# Interface changes in a minibinder against a SnoaL-like protein

The target was a SnoaL-like protein from Silicimonas algicola.

Target sequence: MYETISSFLDDLSADMSYGDYAGVSERFFFPTIIFVVGRIIAVDTQEQLASIALAYGEELARAGMHGRRLKLNAVSLDREGRHVAHVTASYFDAAGDSLDESRFRYFLREVEGPLKIEMIEMIDLPSLLKDFGAPLLAIAR

Starting binder sequence: MSEKVKKKLEEIIEAALRGADGIDEAFEKMAKATDEVRKAMLKILSRVSKKLTGGKVPLIFDDETIKKLEKALYEIMEAVVNE

Predicted complex (target, then binder):
Amino acid sequence: MYETISSFLDDLSADMSYGDYAGVSERFFFPTIIFVVGRIIAVDTQEQLASIALAYGEELARAGMHGRRLKLNAVSLDREGRHVAHVTASYFDAAGDSLDESRFRYFLREVEGPLKIEMIEMIDLPSLLKDFGAPLLAIAR
Amino acid sequence: MSEKVKKKLEEIIEAALRGADGIDEAFEKMAKATDEVRKAMLKILSRVSKKLTGGKVPLIFDDETIKKLEKALYEIMEAVVNE
């Protein structure tokens, strides 16, 4: 299971890096919830998630990110049979120098098919993303 | 749906309504909740989002937004609990 989840995260990260936001959104159950420091993002559809992924990717690119690597630190099984993946994302510039890190918890479930994400916690926001979600908040108002 | 489930949903909503600090507590309650409580909470947030945005954009609940939604959160919670 650890290797399966690690491969899932690699594929997710590749879709983000290639700007395949439709591919990103296919890896989620709907509805889904993303917890971000001080905010809750409720996502009902693949189109909504693709817009969030685009906003996230654009903020990273604007901050000089050219590479993002996910490290799977641990997998736990909760009482309800979900896999909880504890992940560190590392962000690199074009020279390969570290820009920042952030920590995530991905809540994963297999329901009649491949693994999909049910819920995410972004435990911290890297300094690169200090304004993350601001354009989406303006639209939602 | 049981009274225990409703109480857990109320606890999550009350935590989230305390603003940025309460949202971290709401997450921890969600992460530790039973599958039934989590699914109900997801349904509540989805319905609130659809009511406010028509389902076209994601709704971000921050300090100001979530306080404005207190009545809707509890009303939709009651509806979900009674299904």

All structures and binding outcomes described here were computed, not measured.

## The helical face and its flanking loops

With D35P/K50V/K56R engineered into it, the binder was predicted to be a far looser partner than the starting design, which remained the running best. Binder D35, at the start of helix 3, had formed a salt bridge with target R109 and a backbone hydrogen bond to target E80. Binder K50 and K56 had only grazed the target. The variant could not be placed reliably, and although proline removed the bridging charge, its effect was not isolated.

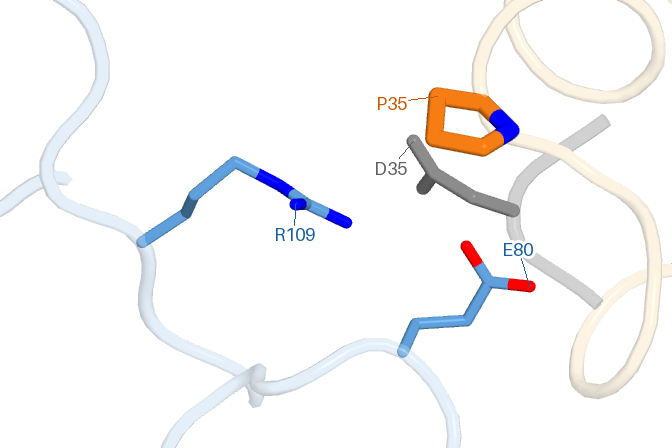
D35P beside target E80 and R109, with the old side chain in gray, the new one in orange and target residues in blue. These views use one predicted model apiece and draw its polar contacts as dashes; some don't hold up in repeat predictions, and the text doesn't count them.

Our model suggested that F27K/L45V/D62T severely hindered recognition of the target. In helix 2, binder F27 had rested against target F35, R105, F107 and E121, while binder L45 and D62 had met target I33 and L137, respectively. No dependable complex emerged. Exchanging an aromatic ring for a charged chain beside target phenylalanines was a plausible cause.

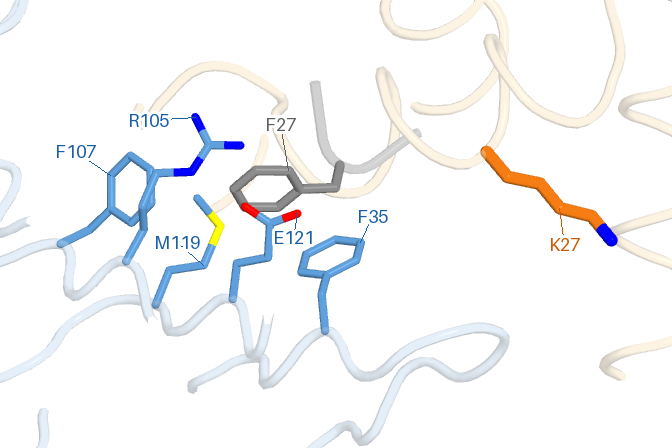
F27K, overlaid on the earlier pose, among target F35, R105, F107, M119 and E121.

Relative to the running best, T34P made the design a much poorer predicted binder. Binder T34, in the loop before helix 3, had only brushed target E80, so its contacts did not explain why the variant lacked a credible binding mode. Proline may have restricted the turn between the helices.

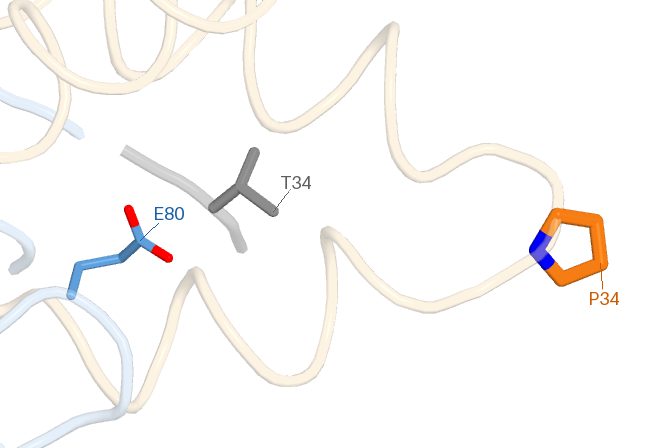
T34P, overlaid on the earlier pose, near target E80.

The main finding for I23E was that it greatly weakened the modelled interaction. Binder I23, in helix 2, had lain against target G38, R39 and I40, and the variant had no well-defined position. In this sequence background, glutamate may have offered too little to offset the loss of isoleucine's nonpolar contact.

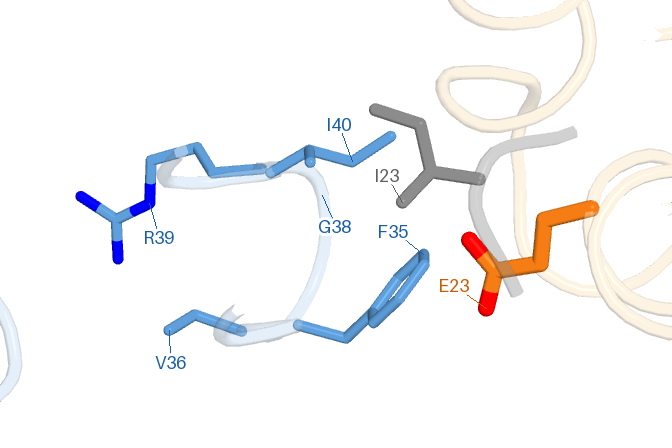
I23E, overlaid on the earlier pose, beside target F35, V36, G38, R39 and I40.

The F27I/K32Y/S49A variant's predicted affinity sank far below the running best. The changes removed the binder's ring beside target F35 and F107, put tyrosine where binder K32 had made a backbone hydrogen bond to target R79, and deleted a hydroxyl near target D44. The binder's placement became uncertain. A need for an aromatic residue at binder position 27 would fit this result, but was not tested separately.

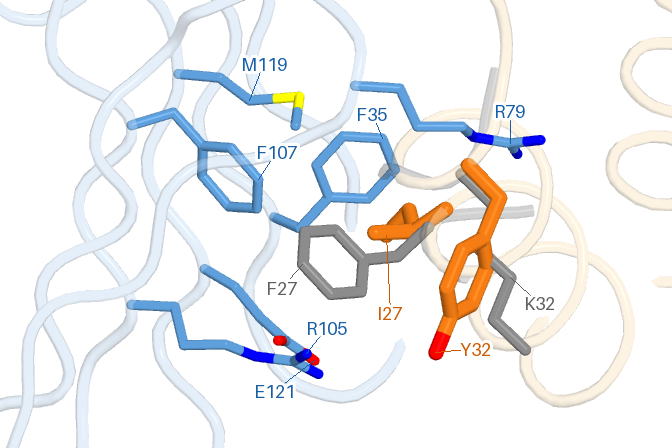
F27I/K32Y, overlaid on the earlier pose, with target F35, R79, R105, F107, M119 and E121.

I23V/F27M/A31T sharply weakened computed binding. All three changes lay in helix 2: valine shortened the side chain facing target G38 to I40, methionine replaced the ring beside target F35, and threonine added a branch near target F107. With no trustworthy structure, their contributions could not be distinguished.

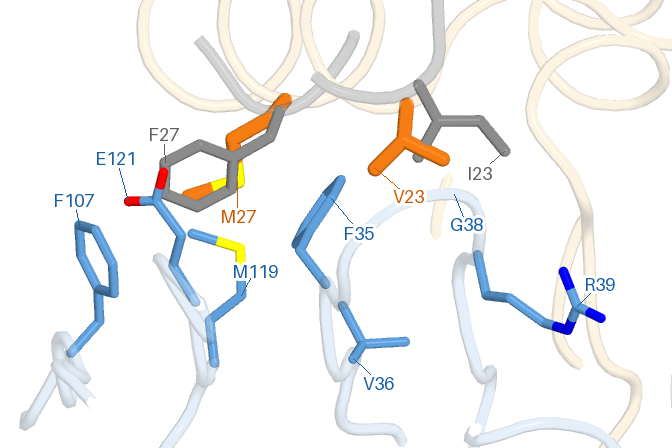
F27M and I23V near target F35, V36, G38, R39 and F107.

## The paired strand and the neighboring helices

Once D35E/K56L/I60L was introduced, the target was expected to find the binder a much looser partner. Binder I60, on the short strand, had nestled among target R39, I41, G133, L136 and L137. Leucine favors strands less than isoleucine does, and D35E lengthened the acid that had paired with target R109. Either could have contributed, but no convincing arrangement was obtained.

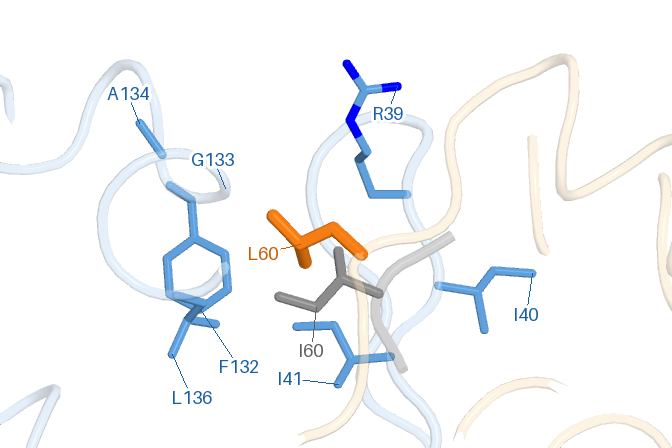
I60L among target R39, I40, I41, G133 and L136.

The model indicated that A20E/M30Y/A31S greatly enhanced recognition, and this variant replaced the starting design as the running best. Binder Y30 kept methionine's contacts with target F35 and M119 and also reached target I33. Binder E20 settled against target G38, while binder S31 kept the backbone hydrogen bond to target R82 but left F107. Helix 3 gained contacts with target A42, D44 and E80, and binder E28 lost both a salt bridge to target R105 and its closeness to the like-charged target E121. Broader coverage of the hydrophobic patch by tyrosine was a reasonable, though unisolated, explanation.

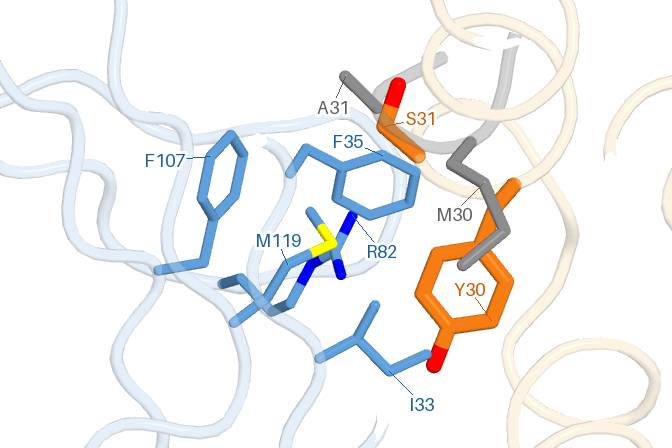
M30Y and A31S with target I33, F35, R82, F107 and M119.

Compared with the new running best, E20P/Y30F/V57P gave a far poorer binder in the prediction. Binder P20 lost target G38, and binder F30 retained target I33 and M119 but not F35. In the loop before the strand, binder P57 lost the contact with target I139 and the backbone hydrogen bond to target Q48, consistent with proline's lack of an amide hydrogen. The decline therefore could not be assigned to the missing tyrosine hydroxyl alone.

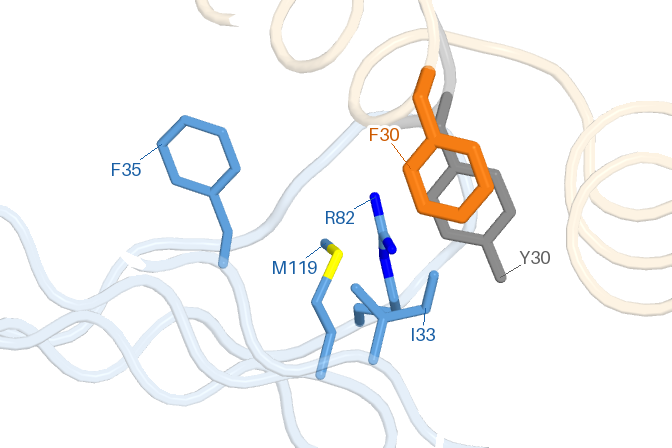
Y30F beside target I33, F35, R82 and M119.

The key point about G55F/L59I/I60V was that it substantially weakened the predicted interaction. Binder G55 had made a backbone hydrogen bond to target Q48, binder L59 had paired its backbone with target A42, and binder I60 had touched target R39, L137 and A140. The variant found no reliable fit, perhaps because the loop needed a conformation that glycine adopts most easily.

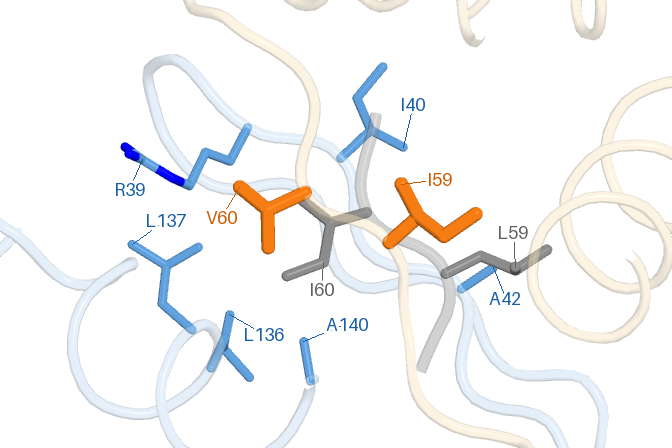
I60V and L59I with target R39, I40, A42, L136, L137 and A140.

The modelled affinity of K32R/L42M/E64I fell below the running best. In helix 3, binder M42 kept leucine's contacts with target P31 and I33 and added T32, while binder R32 made no lasting contact. Binder I64 gave up glutamate's salt bridge to target R141, and the bridge between binder K50 and target D44 also disappeared. These losses may have outweighed the added packing.

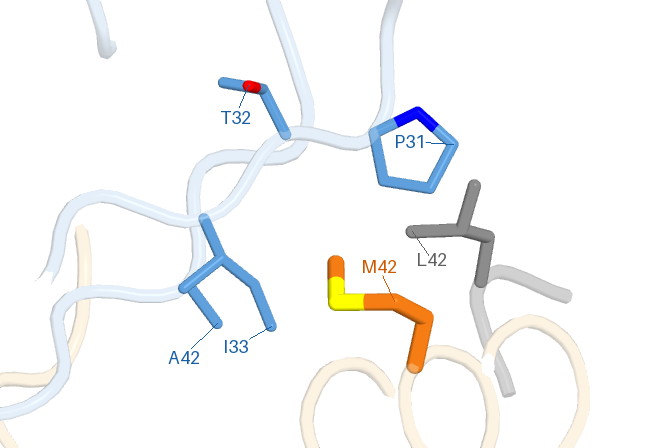
L42M near target P31, T32, I33 and A42.

## The surface around target I40 and A42, and the edge at R79

E20Y/I23M/S49M markedly weakened predicted binding. Binder E20 and I23 had sat against the stretch from target G38 to I40, and binder S49 against target D44. Bulkier or longer side chains may have fitted these close approaches poorly, although the complex was too uncertain to show it.

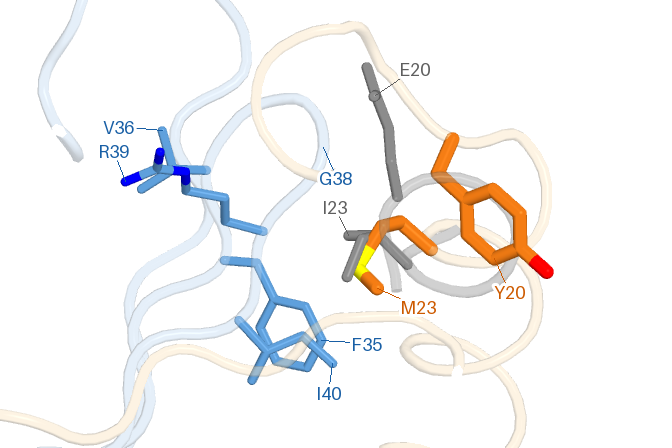
I23M and E20Y beside target F35, V36, G38, R39 and I40.

With A16F built in, the binder was predicted to be a tighter partner, and the change was carried forward. Binder A16, in helix 1, had scarcely reached target I40, whereas phenylalanine lay against both target I33 and I40. The ring probably filled hydrophobic space that alanine had left open. Elsewhere, binder D62 gained a salt bridge to target R39, and binder I60 lost contact with target L137.

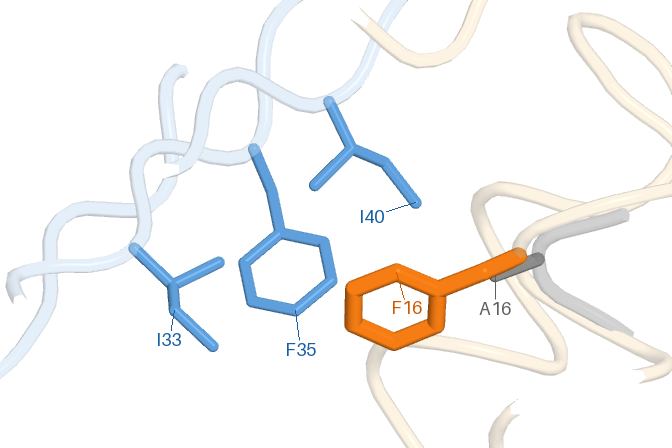
A16F with target I33, F35 and I40.

Our model suggested that K32N had little effect on recognition, and the running best kept its lysine. Binder K32, at the end of helix 2, had no persistent target contact in this background. Asparagine touched target R79, while binder V57 lost target I139, an apparently neutral exchange.

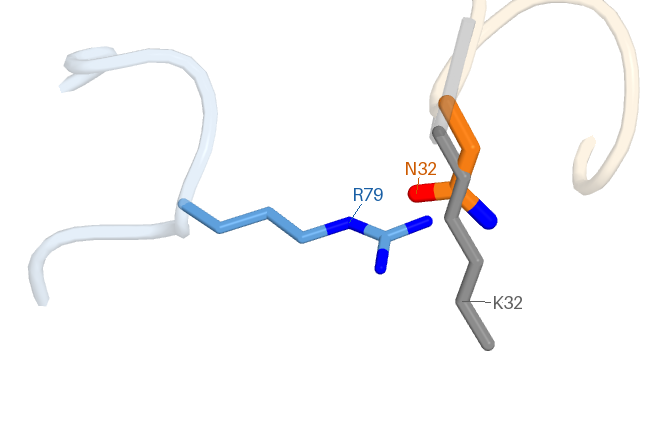
K32N beside target R79.

Relative to the running best, L59Y produced a far poorer predicted binder. The backbone pairing of binder L59 with target A42 was lost, and tyrosine only skimmed target I40 and I41. Binder F16 and L45 also separated from target I33, and binder E20 from target G38. The large ring apparently disturbed the strand pairing and, with it, the seating of the helices.

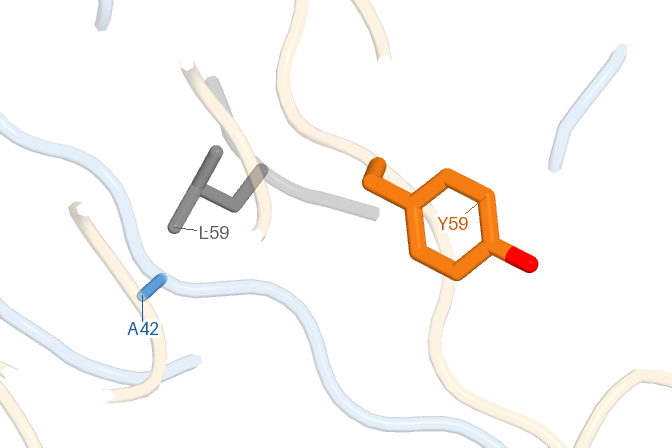
L59Y beside target A42.

## The charged rim and the adjoining hydrophobic contacts

The central result for I23E/R38Q/T65N was that it strengthened the computed interaction, making this variant the running best. In helix 3, binder R38 had formed a salt bridge with target E80 but lay close to the like-charged target R82 and R109. The neutral Q38 instead hydrogen-bonded to target R82, and target R79 gained backbone hydrogen bonds with binder S31 and A33 and a salt bridge with binder D35. Binder E23 kept target G38 and R39 and traded I40 for V36, binder N65 only grazed target L137, and binder F16 and I60 lost target I33 and R39, respectively. Because I23E alone had been very damaging in the starting design, its effect seemed to depend on context. Relief of charge repulsion by R38Q may have compensated for it, as may the changes adopted earlier.

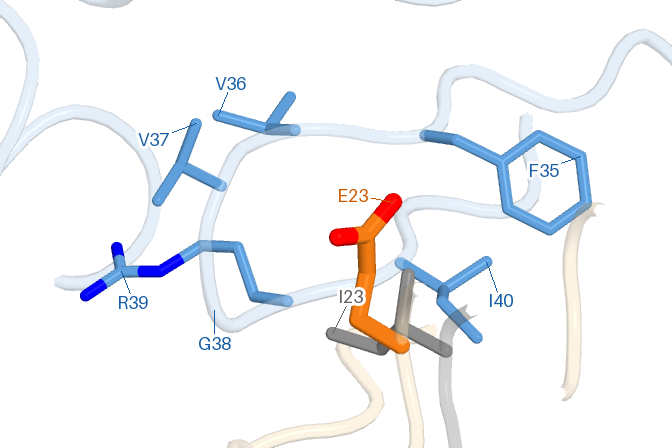
I23E along target F35, V36, V37, G38, R39 and I40.

The K32W/K50Q/K68M variant's expected affinity dropped far below the running best. Binder K50 had formed a salt bridge with target D44, whereas binder K32 had only brushed target R79 and binder K68, in helix 4, had made no consistent contact. No clear binding mode remained. Loss of the bridge may have mattered, as may the replacement of two lysines with hydrophobic residues.

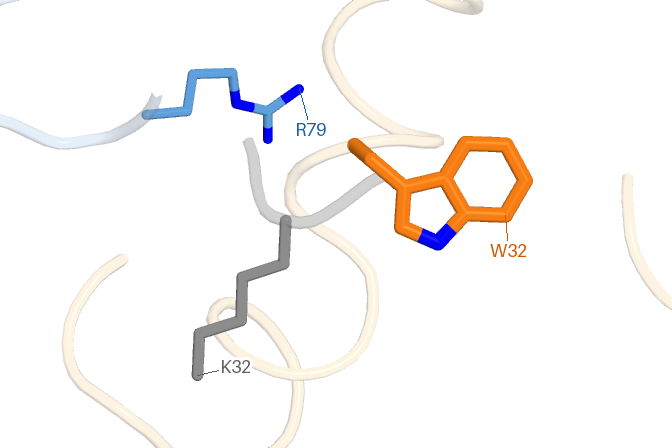
K32W, overlaid on the earlier pose, near target R79.

Y30M/K50N/I60Y greatly weakened modelled binding. Binder M30 held target M119 but lost I33 and F35, binder N50 lacked the salt bridge to target D44, and binder Y60 met target R39 and I41 in place of L137. Binder D35 also switched its salt bridge from target R79 to R82. Reduced hydrophobic coverage and the missing bridge to D44 were both plausible contributors.

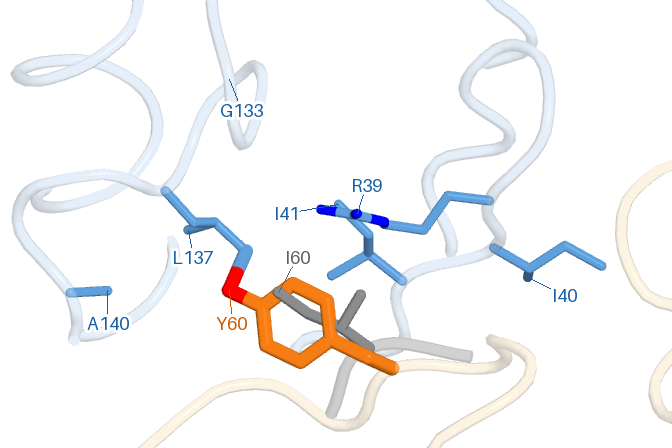
I60Y among target R39, I40, I41, G133, L137 and A140.

## The complete interface

The best design overall carried A16F/A20E/I23E/M30Y/A31S/R38Q/T65N. It was predicted to bind far better than the starting design, and its interface was modelled with confidence.

Final binder sequence: MSEKVKKKLEEIIEAFLRGEDGEDEAFEKYSKATDEVQKAMLKILSRVSKKLTGGKVPLIFDDENIKKLEKALYEIMEAVVNE

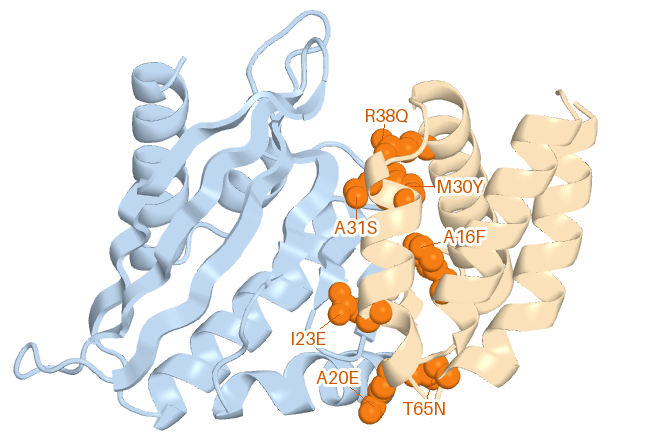
The whole final complex, with the target in pale blue, the binder in pale orange and side chains that differ from the start as orange spheres.

The predictions favored aromatic side chains at binder positions 16, 27 and 30, covering target I33, F35, I40, F107 and M119, with binder L42 and L45 alongside. Of these, only F16 was tested by a single change. They also favored a binder strand whose L59 and F61 paired with the backbone of target A42 and I40, with isoleucine at position 60 and a preceding loop hydrogen-bonded to target Q48. At the rim, the preferred binder had an acid at position 35 facing target R79 and R109, a neutral polar residue at 38 beside target R82, and a base at 50 facing target D44.

The predictions argued against proline at binder position 34 and tyrosine at 59. Less directly, through combined changes, they also disfavored replacing binder F27, Y30, K50 or I60 and adding other prolines along the interface. Glutamate at binder position 23 was accepted only in company with other changes, and was not favored on its own.